Q: The target is a prophage protein from Lactobacillaceae: MNVVQVDELKIAVKAHNISLFSKRSEFDITPKLIRIFEDAGKQAWKTLNYHDVTGLGNDYYEYYDKKLDNSGYLEIKDDHLVIERPYGSDEKLYQFNKARFETFMYDLHLWEEEK

The starting design is a 76-residue minibinder: MSERQRRYGYYAAQLAKAESAEDVRRLYEAASPSDRKLVRALAYLAVIYNEMNLENLSPRQRELVPIFREFLEQLQ

The predicted pose of the binder on its target:
């Protein structure tokens, strides 16, 4: 497992999984952070071999759906990432599969383009 | 289905129909400034997350990745 840390945000990269950990719920979005997420995605998905080739008619997979509360909560709000757990935990956690990560990266790229 | 999801789906479907980088450029130039960002982002993400795994794509998707790469290279 490879862990990259930006301020108090930890980004853990495993084959086919990206997890976010933090004690704090809000983080500034910066170009540096976006590049770190890009690299994380390249590492996590490059060996995916059975069902997850991103189709080029991709669906938008919401990454902040509260039905996934065991995976945590993540939102892009203004210029911040907001990470929460609806369950009373001190440590914030969010987990991506490829589809949710792609939708998240799409939203980050739109944020960056609008600056 | 939200408006964001509809916009995403529309442009993903249009990109899936492209037969050349010129087709993508025409779609891009016809789009509003906001929608151009969507077209570029969809093309970019399709390239960077699939170009190292082309053999697992359908024949059509294998055609599309180089088309999107060419389009992106032509943008400045």
């Amino acid at each position: 497992m490879n862990v990259v840390q930006v301020d108090e945000l930890k980004i853990a990269v495993k084959a086919h999984n990206i997890s976010l950990f933090s004690k704090r719920s809000e983080f500034d979005i910066t170009p540096k952070l976006i590049r770190i997420f890009e690299d994380a995605g390249k590492q996590a998905w490059k060996t995916l071999n059975y069902h997850d080739v991103t189709g080029l008619g991709n669906d938008y997979y919401e990454y902040y759906d509260k039905k996934l509360d065991n995976s945590g909560y993540l939102e892009i709000k203004d210029d911040h990432l907001v990470i929460e757990r609806p369950y009373g935990s001190d440590e914030k956690l969010y987990q991506f599969n490829k589809a949710r990560f792609e939708t998240f990266m799409y939203d980050l790229h739109l944020w960056e383009e609008e600056k | 289905m939200s408006e964001r999801q509809r916009r995403y789906g529309y442009y993903a479907a249009q990109l899936a129909k492209a037969e050349s980088a010129e087709d993508v450029r025409r779609l891009y130039e016809a789009a509003s400034p906001s929608d151009r960002k969507l077209v570029r982002a969809l093309a970019y993400l399709a390239v960077i997350y699939n170009e190292m795994n082309l053999e697992n794509l359908s024949p059509r998707q294998r055609e599309l990745v180089p088309i999107f790469r060419e389009f992106l290279e032509q943008l400045q």

Where do they meet?

A: Binder helices 1, 3 and 4 and a loop cover target helices bearing Glu38, Tyr106 and Glu113, plus the target loop around Leu56. All structures and outcomes here are computed predictions, with no binding measured.

Q: What does Arg40Tyr+Tyr44Ser do to the binder?

A: Predicted binding is reduced. Arg40 loses its salt bridge to target Glu113, and serine cannot match Tyr44, which hydrogen-bonds to target Glu38 and rests against His109. The mutant's placement is uncertain.

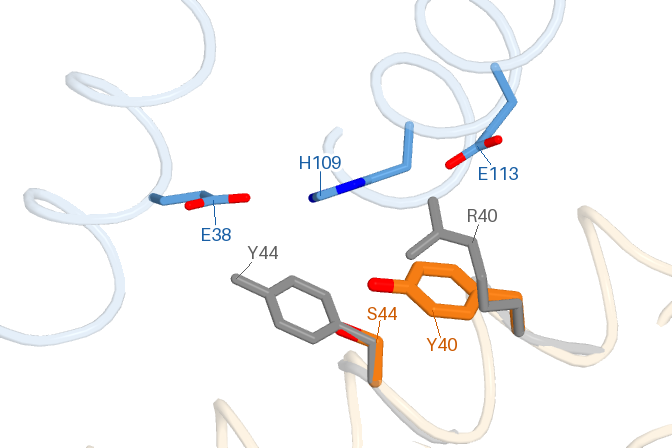
Arg40Tyr+Tyr44Ser overlaid on the parent pose, with old side chains gray, new ones orange, and target Glu38, His109 and Glu113 blue. Throughout, dashed lines are the polar contacts of just the one model drawn; the text counts only contacts that most of the models share.

Q: And Ala46Met+Tyr49Val?

A: It ranks far lower, with no reliable pose. Valine probably underfills Tyr49's site among target Trp45, Phe101 and Met105, while methionine may crowd target Leu56, which Ala46 touches.

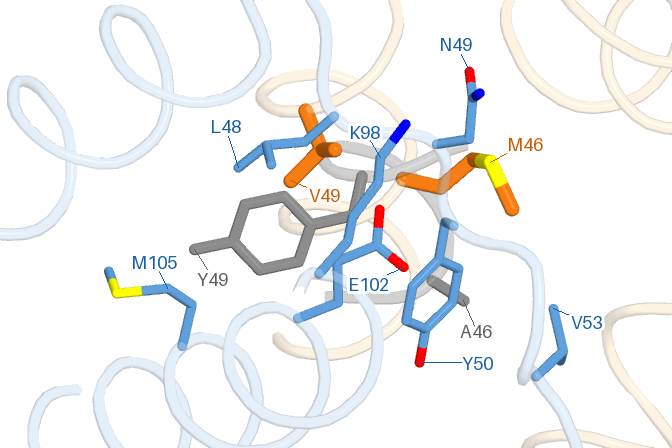
Ala46Met+Tyr49Val near target Val53, Glu102 and Met105.

Q: What about Leu38Phe+Arg40Asn?

A: The modelled interaction gets much weaker. Leu38's contact with target Tyr106 may not tolerate phenylalanine, and asparagine lacks the charge to pair with target Glu113. The new contacts are unresolved.

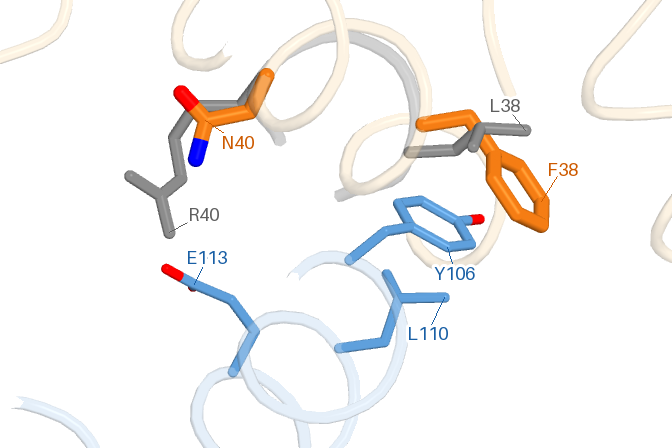
Leu38Phe+Arg40Asn overlaid on the parent pose, near target Tyr106, Leu110 and Glu113.

Q: Tyr8Phe+Gln61Leu?

A: This mutant ranks lower. In the parent sequence, Tyr8 lies against target Tyr60 and Tyr106, and Gln61 against target Leu56. Both mutations remove polar groups, but without a dependable pose the cause stays open.

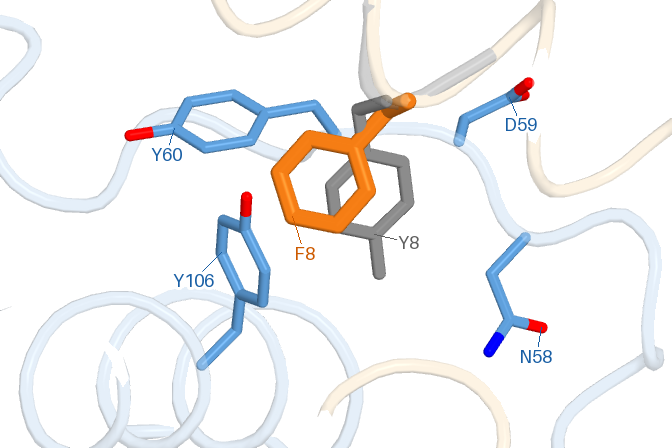
Tyr8Phe overlaid on the parent pose, near target Tyr60 and Tyr106.

Q: How does Lys37Tyr+Leu64Tyr fare?

A: It is far less likely to bind, by the model, and cannot be placed confidently. Lys37 normally hydrogen-bonds to target Glu113's backbone, and Leu64 touches target Leu56. Bulky rings may fit poorly at either spot.

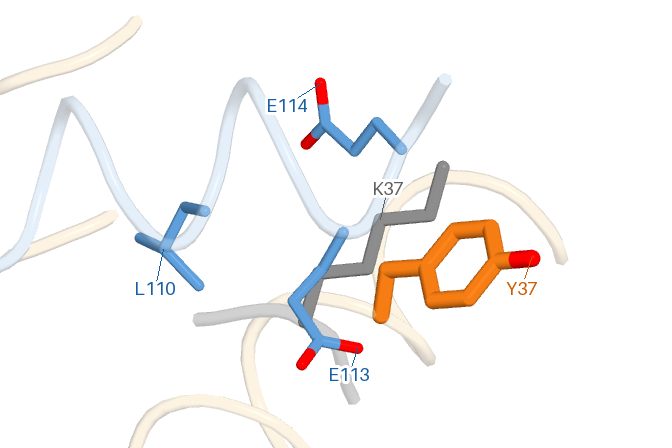
Lys37Tyr beside target Leu110, Glu113 and Glu114.

Q: Tyr49Asp alone?

A: Predicted binding is greatly reduced. No clear pose emerges, but swapping a ring for a carboxylate near target Phe101 and Glu102 plausibly costs packing and adds repulsion.

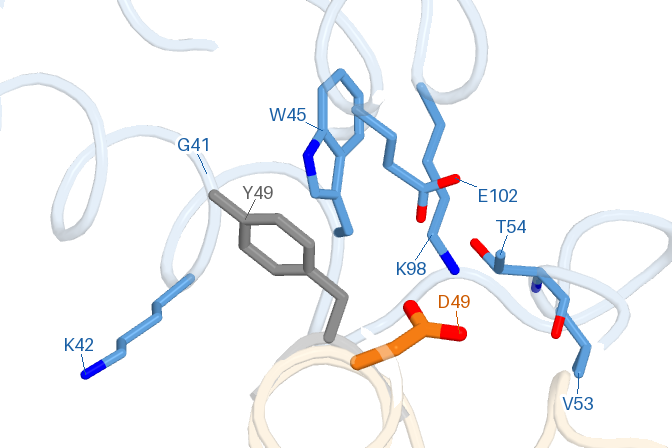
Tyr49Asp overlaid on the parent pose, near target Gly41, Trp45 and Glu102.

Q: Leu38His+Gln61Leu?

A: Predicted binding is greatly improved, and this becomes the parent sequence. Where Leu38 simply touches target Tyr106, His38 hydrogen-bonds to it and packs against target Leu110. Binder Arg4 and Lys37 also reach that leucine, though Lys37 loses its backbone bond. Leu61 only grazes target Val53 and Leu56, so histidine seems the likelier contributor, but neither mutation is tested alone.

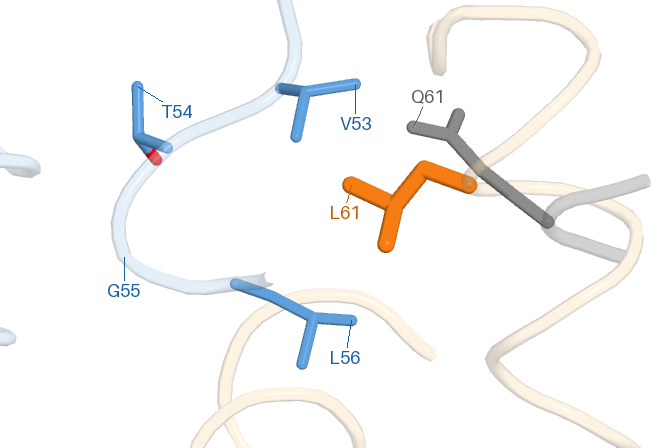
Gln61Leu beside target Val53 and Leu56.

Q: What happens with Lys37Asp?

A: It ranks far lower. Lysine lies along target Leu110, Glu113 and Glu114, an acidic patch that probably repels aspartate, although the mutant's geometry is uncertain.

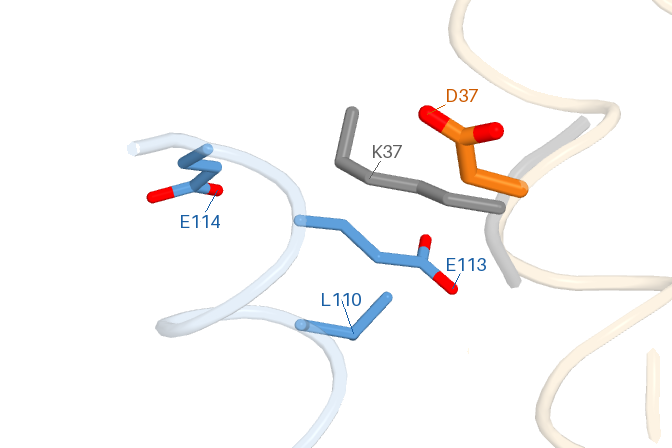
Lys37Asp beside target Leu110, Glu113 and Glu114.

Q: And Ala41Ile?

A: The modelled interaction gets much stronger, making this the parent sequence. Alanine reaches only target Tyr106, whereas isoleucine also meets His109 and Leu110. The larger hydrophobic side chain apparently fills spare room against that target helix.

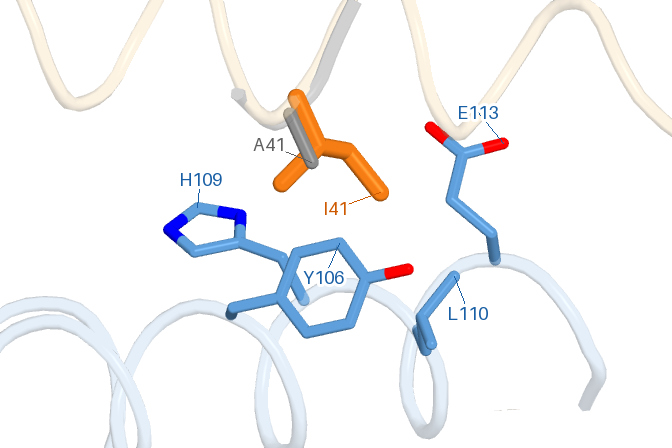
Ala41Ile facing target Tyr106, His109 and Leu110.

Q: Leu42Ile+Asn50Ser?

A: Predicted binding is reduced. Position 42 keeps its contact with target Tyr106, but the shorter Ser50 loses asparagine's hydrogen bonds to target His51 and Lys98, a likely cost. Binder Asn53 also releases target Leu48's backbone.

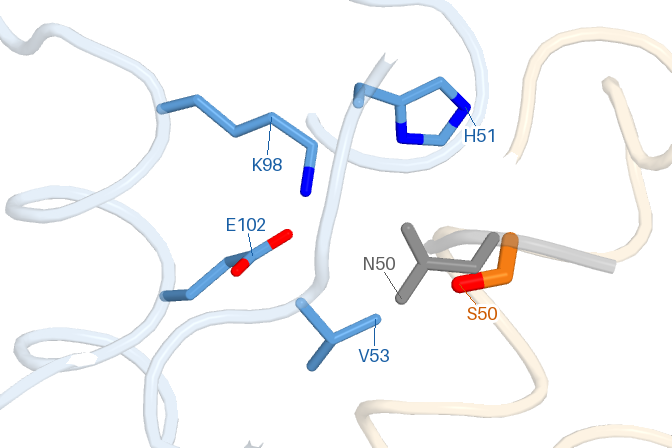
Asn50Ser near target His51, Val53 and Lys98.

Q: How about Arg4Trp+Ile48Met?

A: By the model, it is much less likely to bind. Tryptophan keeps arginine's packing partners but cannot form its salt bridge to target Asp107. Met48 retains target Lys42 and loses Glu38. Either loss could matter.

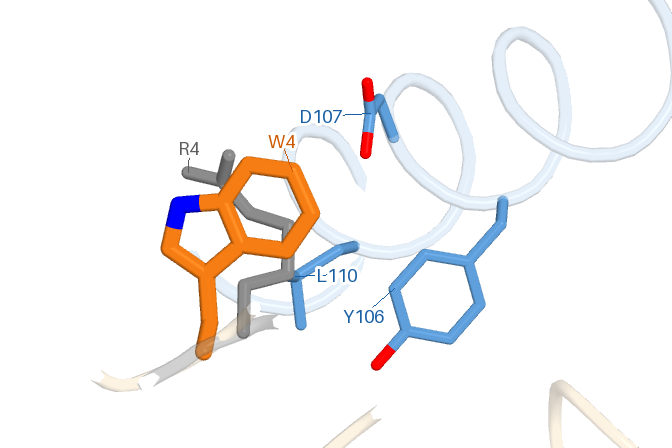
Arg4Trp beside target Tyr106, Asp107 and Leu110.

Q: Ala12Thr+Leu61Val?

A: Predicted binding is essentially unchanged, so the parent sequence stays. Thr12 still touches target Leu56 and adds a hydrogen bond to target Asn58's backbone, while position 61 trades target Val53 for Thr54. An extra hydrogen bond need not bring a net gain.

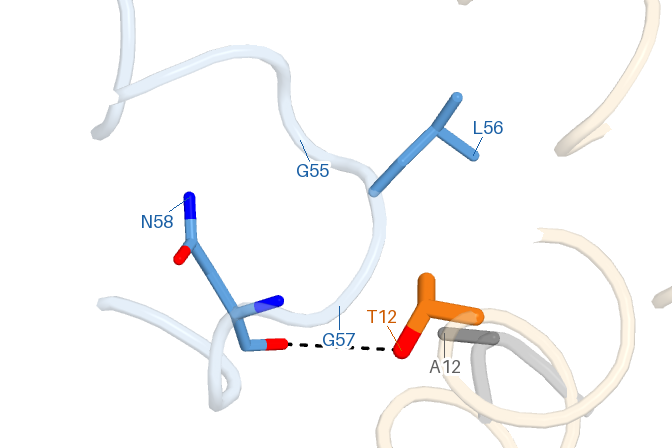
Ala12Thr near target Leu56 and Asn58.

Q: Tyr44Thr+Tyr49Trp?

A: The modelled interaction weakens. Threonine loses Tyr44's hold on target Glu38 and His109. Trp49 keeps target Met105 but leaves Gly41, Trp45 and Phe101, perhaps because it is too bulky to sit like tyrosine.

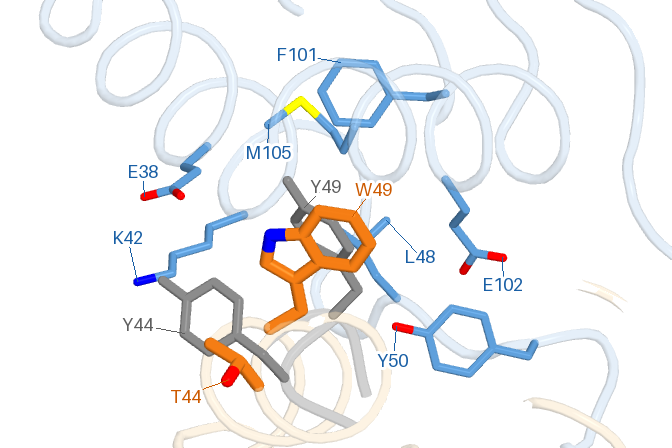
Tyr44Thr+Tyr49Trp near target Glu38, Lys42, Phe101 and Met105.

Q: What does Tyr8Thr+Asn53Ser do?

A: It sharply reduces predicted binding. Thr8 keeps only target Tyr106, giving up tyrosine's packing on target Tyr60 and its bond to Gly55's backbone. Ser53 loses the bond to target Leu48's backbone. Both replacements seem too short to secure the target loop.

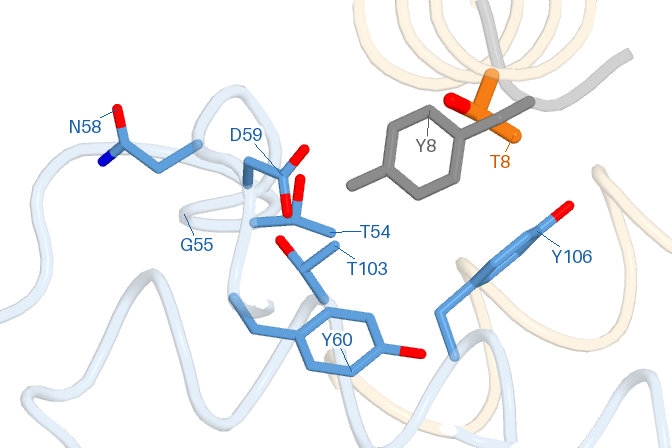
Tyr8Thr near target Gly55, Tyr60 and Tyr106.

Q: Tyr44Leu+Leu61Phe?

A: This ranks far lower. Leucine makes no lasting contact where Tyr44 engages target Glu38 and His109, and Phe61 moves from target Val53 to Leu56 and Gly57. The binder shifts, and a new salt bridge from its Lys37 to target Glu114 evidently does not compensate.

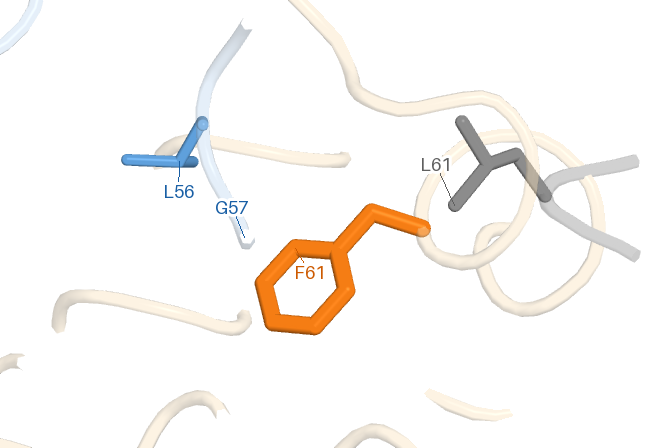
Leu61Phe near target Leu56 and Gly57, with the parent binder overlaid on the new pose.

Q: And Ala12Val+Asn53Asp?

A: Binding is less likely, by the model. Val12 preserves the contact with target Leu56. Asp53 barely reaches target Lys46 and loses the bond to Leu48's backbone, plausibly because aspartate lacks asparagine's hydrogen-bond donor.

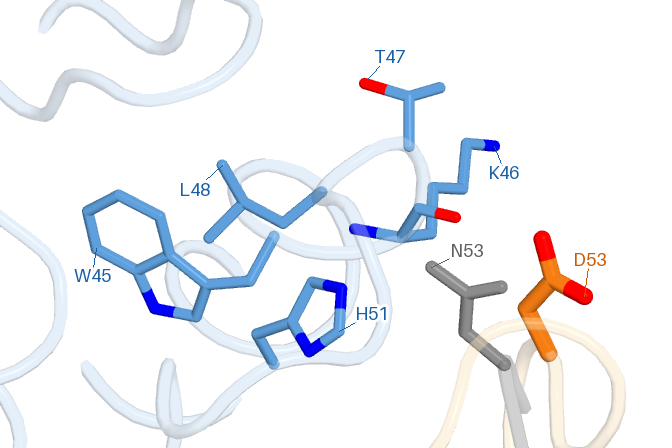
Asn53Asp near target Lys46 and Leu48.

Q: Gln5Glu+Leu57Met?

A: It ranks about level and is not carried forward. Glu5 retains glutamine's contacts with target Tyr60 and Tyr64, despite the like charge of target Glu62 nearby. Met57 leaves target His51 and just brushes Lys98. Both positions appear fairly tolerant.

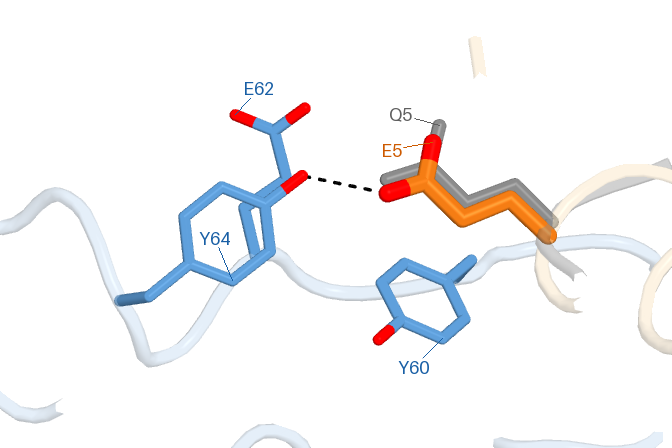
Gln5Glu near target Tyr60, Glu62 and Tyr64.

Q: What about Ala12Gly+Tyr49Phe?

A: Predicted binding is improved, and this becomes the parent sequence. Phe49 keeps target Glu38, Gly41, Phe101 and Met105, while losing Lys42 and Trp45. Gly12 scarcely meets target Leu56, but binder Ala16 now packs there and Tyr8 reaches target Thr54. Removing a methyl and a hydroxyl may let the surfaces settle together, though the two effects cannot be separated.

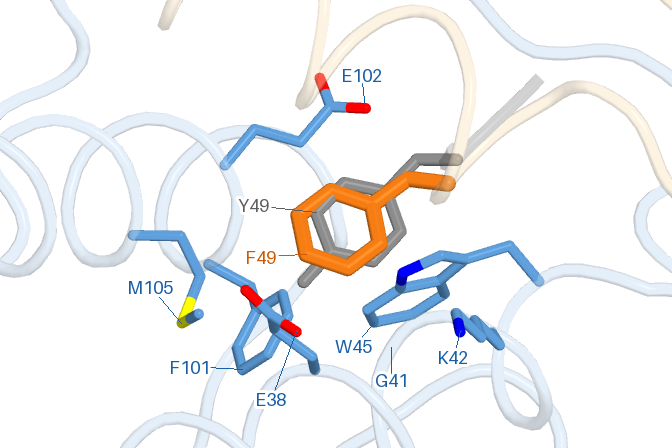
Tyr49Phe among target Glu38, Gly41, Phe101 and Met105.

Q: Which design ranks highest overall?

A: The one carrying Ala12Gly+Leu38His+Ala41Ile+Tyr49Phe+Gln61Leu, which ranks far above the start and has a confidently predicted interface: MSERQRRYGYYGAQLAKAESAEDVRRLYEAASPSDRKHVRILAYLAVIFNEMNLENLSPRLRELVPIFREFLEQLQ

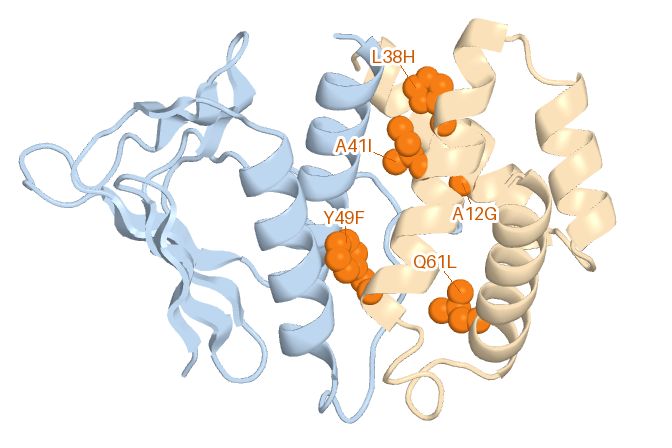
The final complex, with the target pale blue, the binder pale orange and side chains differing from the start as orange spheres.

Q: So what does this target want from a binder?

A: The predictions favor hydrophobic packing from binder helix 3: isoleucine at 41 against target Tyr106, His109 and Leu110, and a single aromatic ring at 49 against target Phe101 and Met105.

Around that core, mostly judging from paired mutations, they favor side chains that both pack and hydrogen-bond: binder His38 at target Tyr106, Tyr44 at target Glu38, and Tyr8, Asn50 and Asn53 along the target loop. Positive charges at binder positions 4, 37 and 40 suit target Asp107, Glu113 and Glu114.

They argue against aspartate at binder positions 37 and 49 and, less directly, against removing the arginine salt bridges or the hydrogen-bond donors at 8, 44, 50 and 53.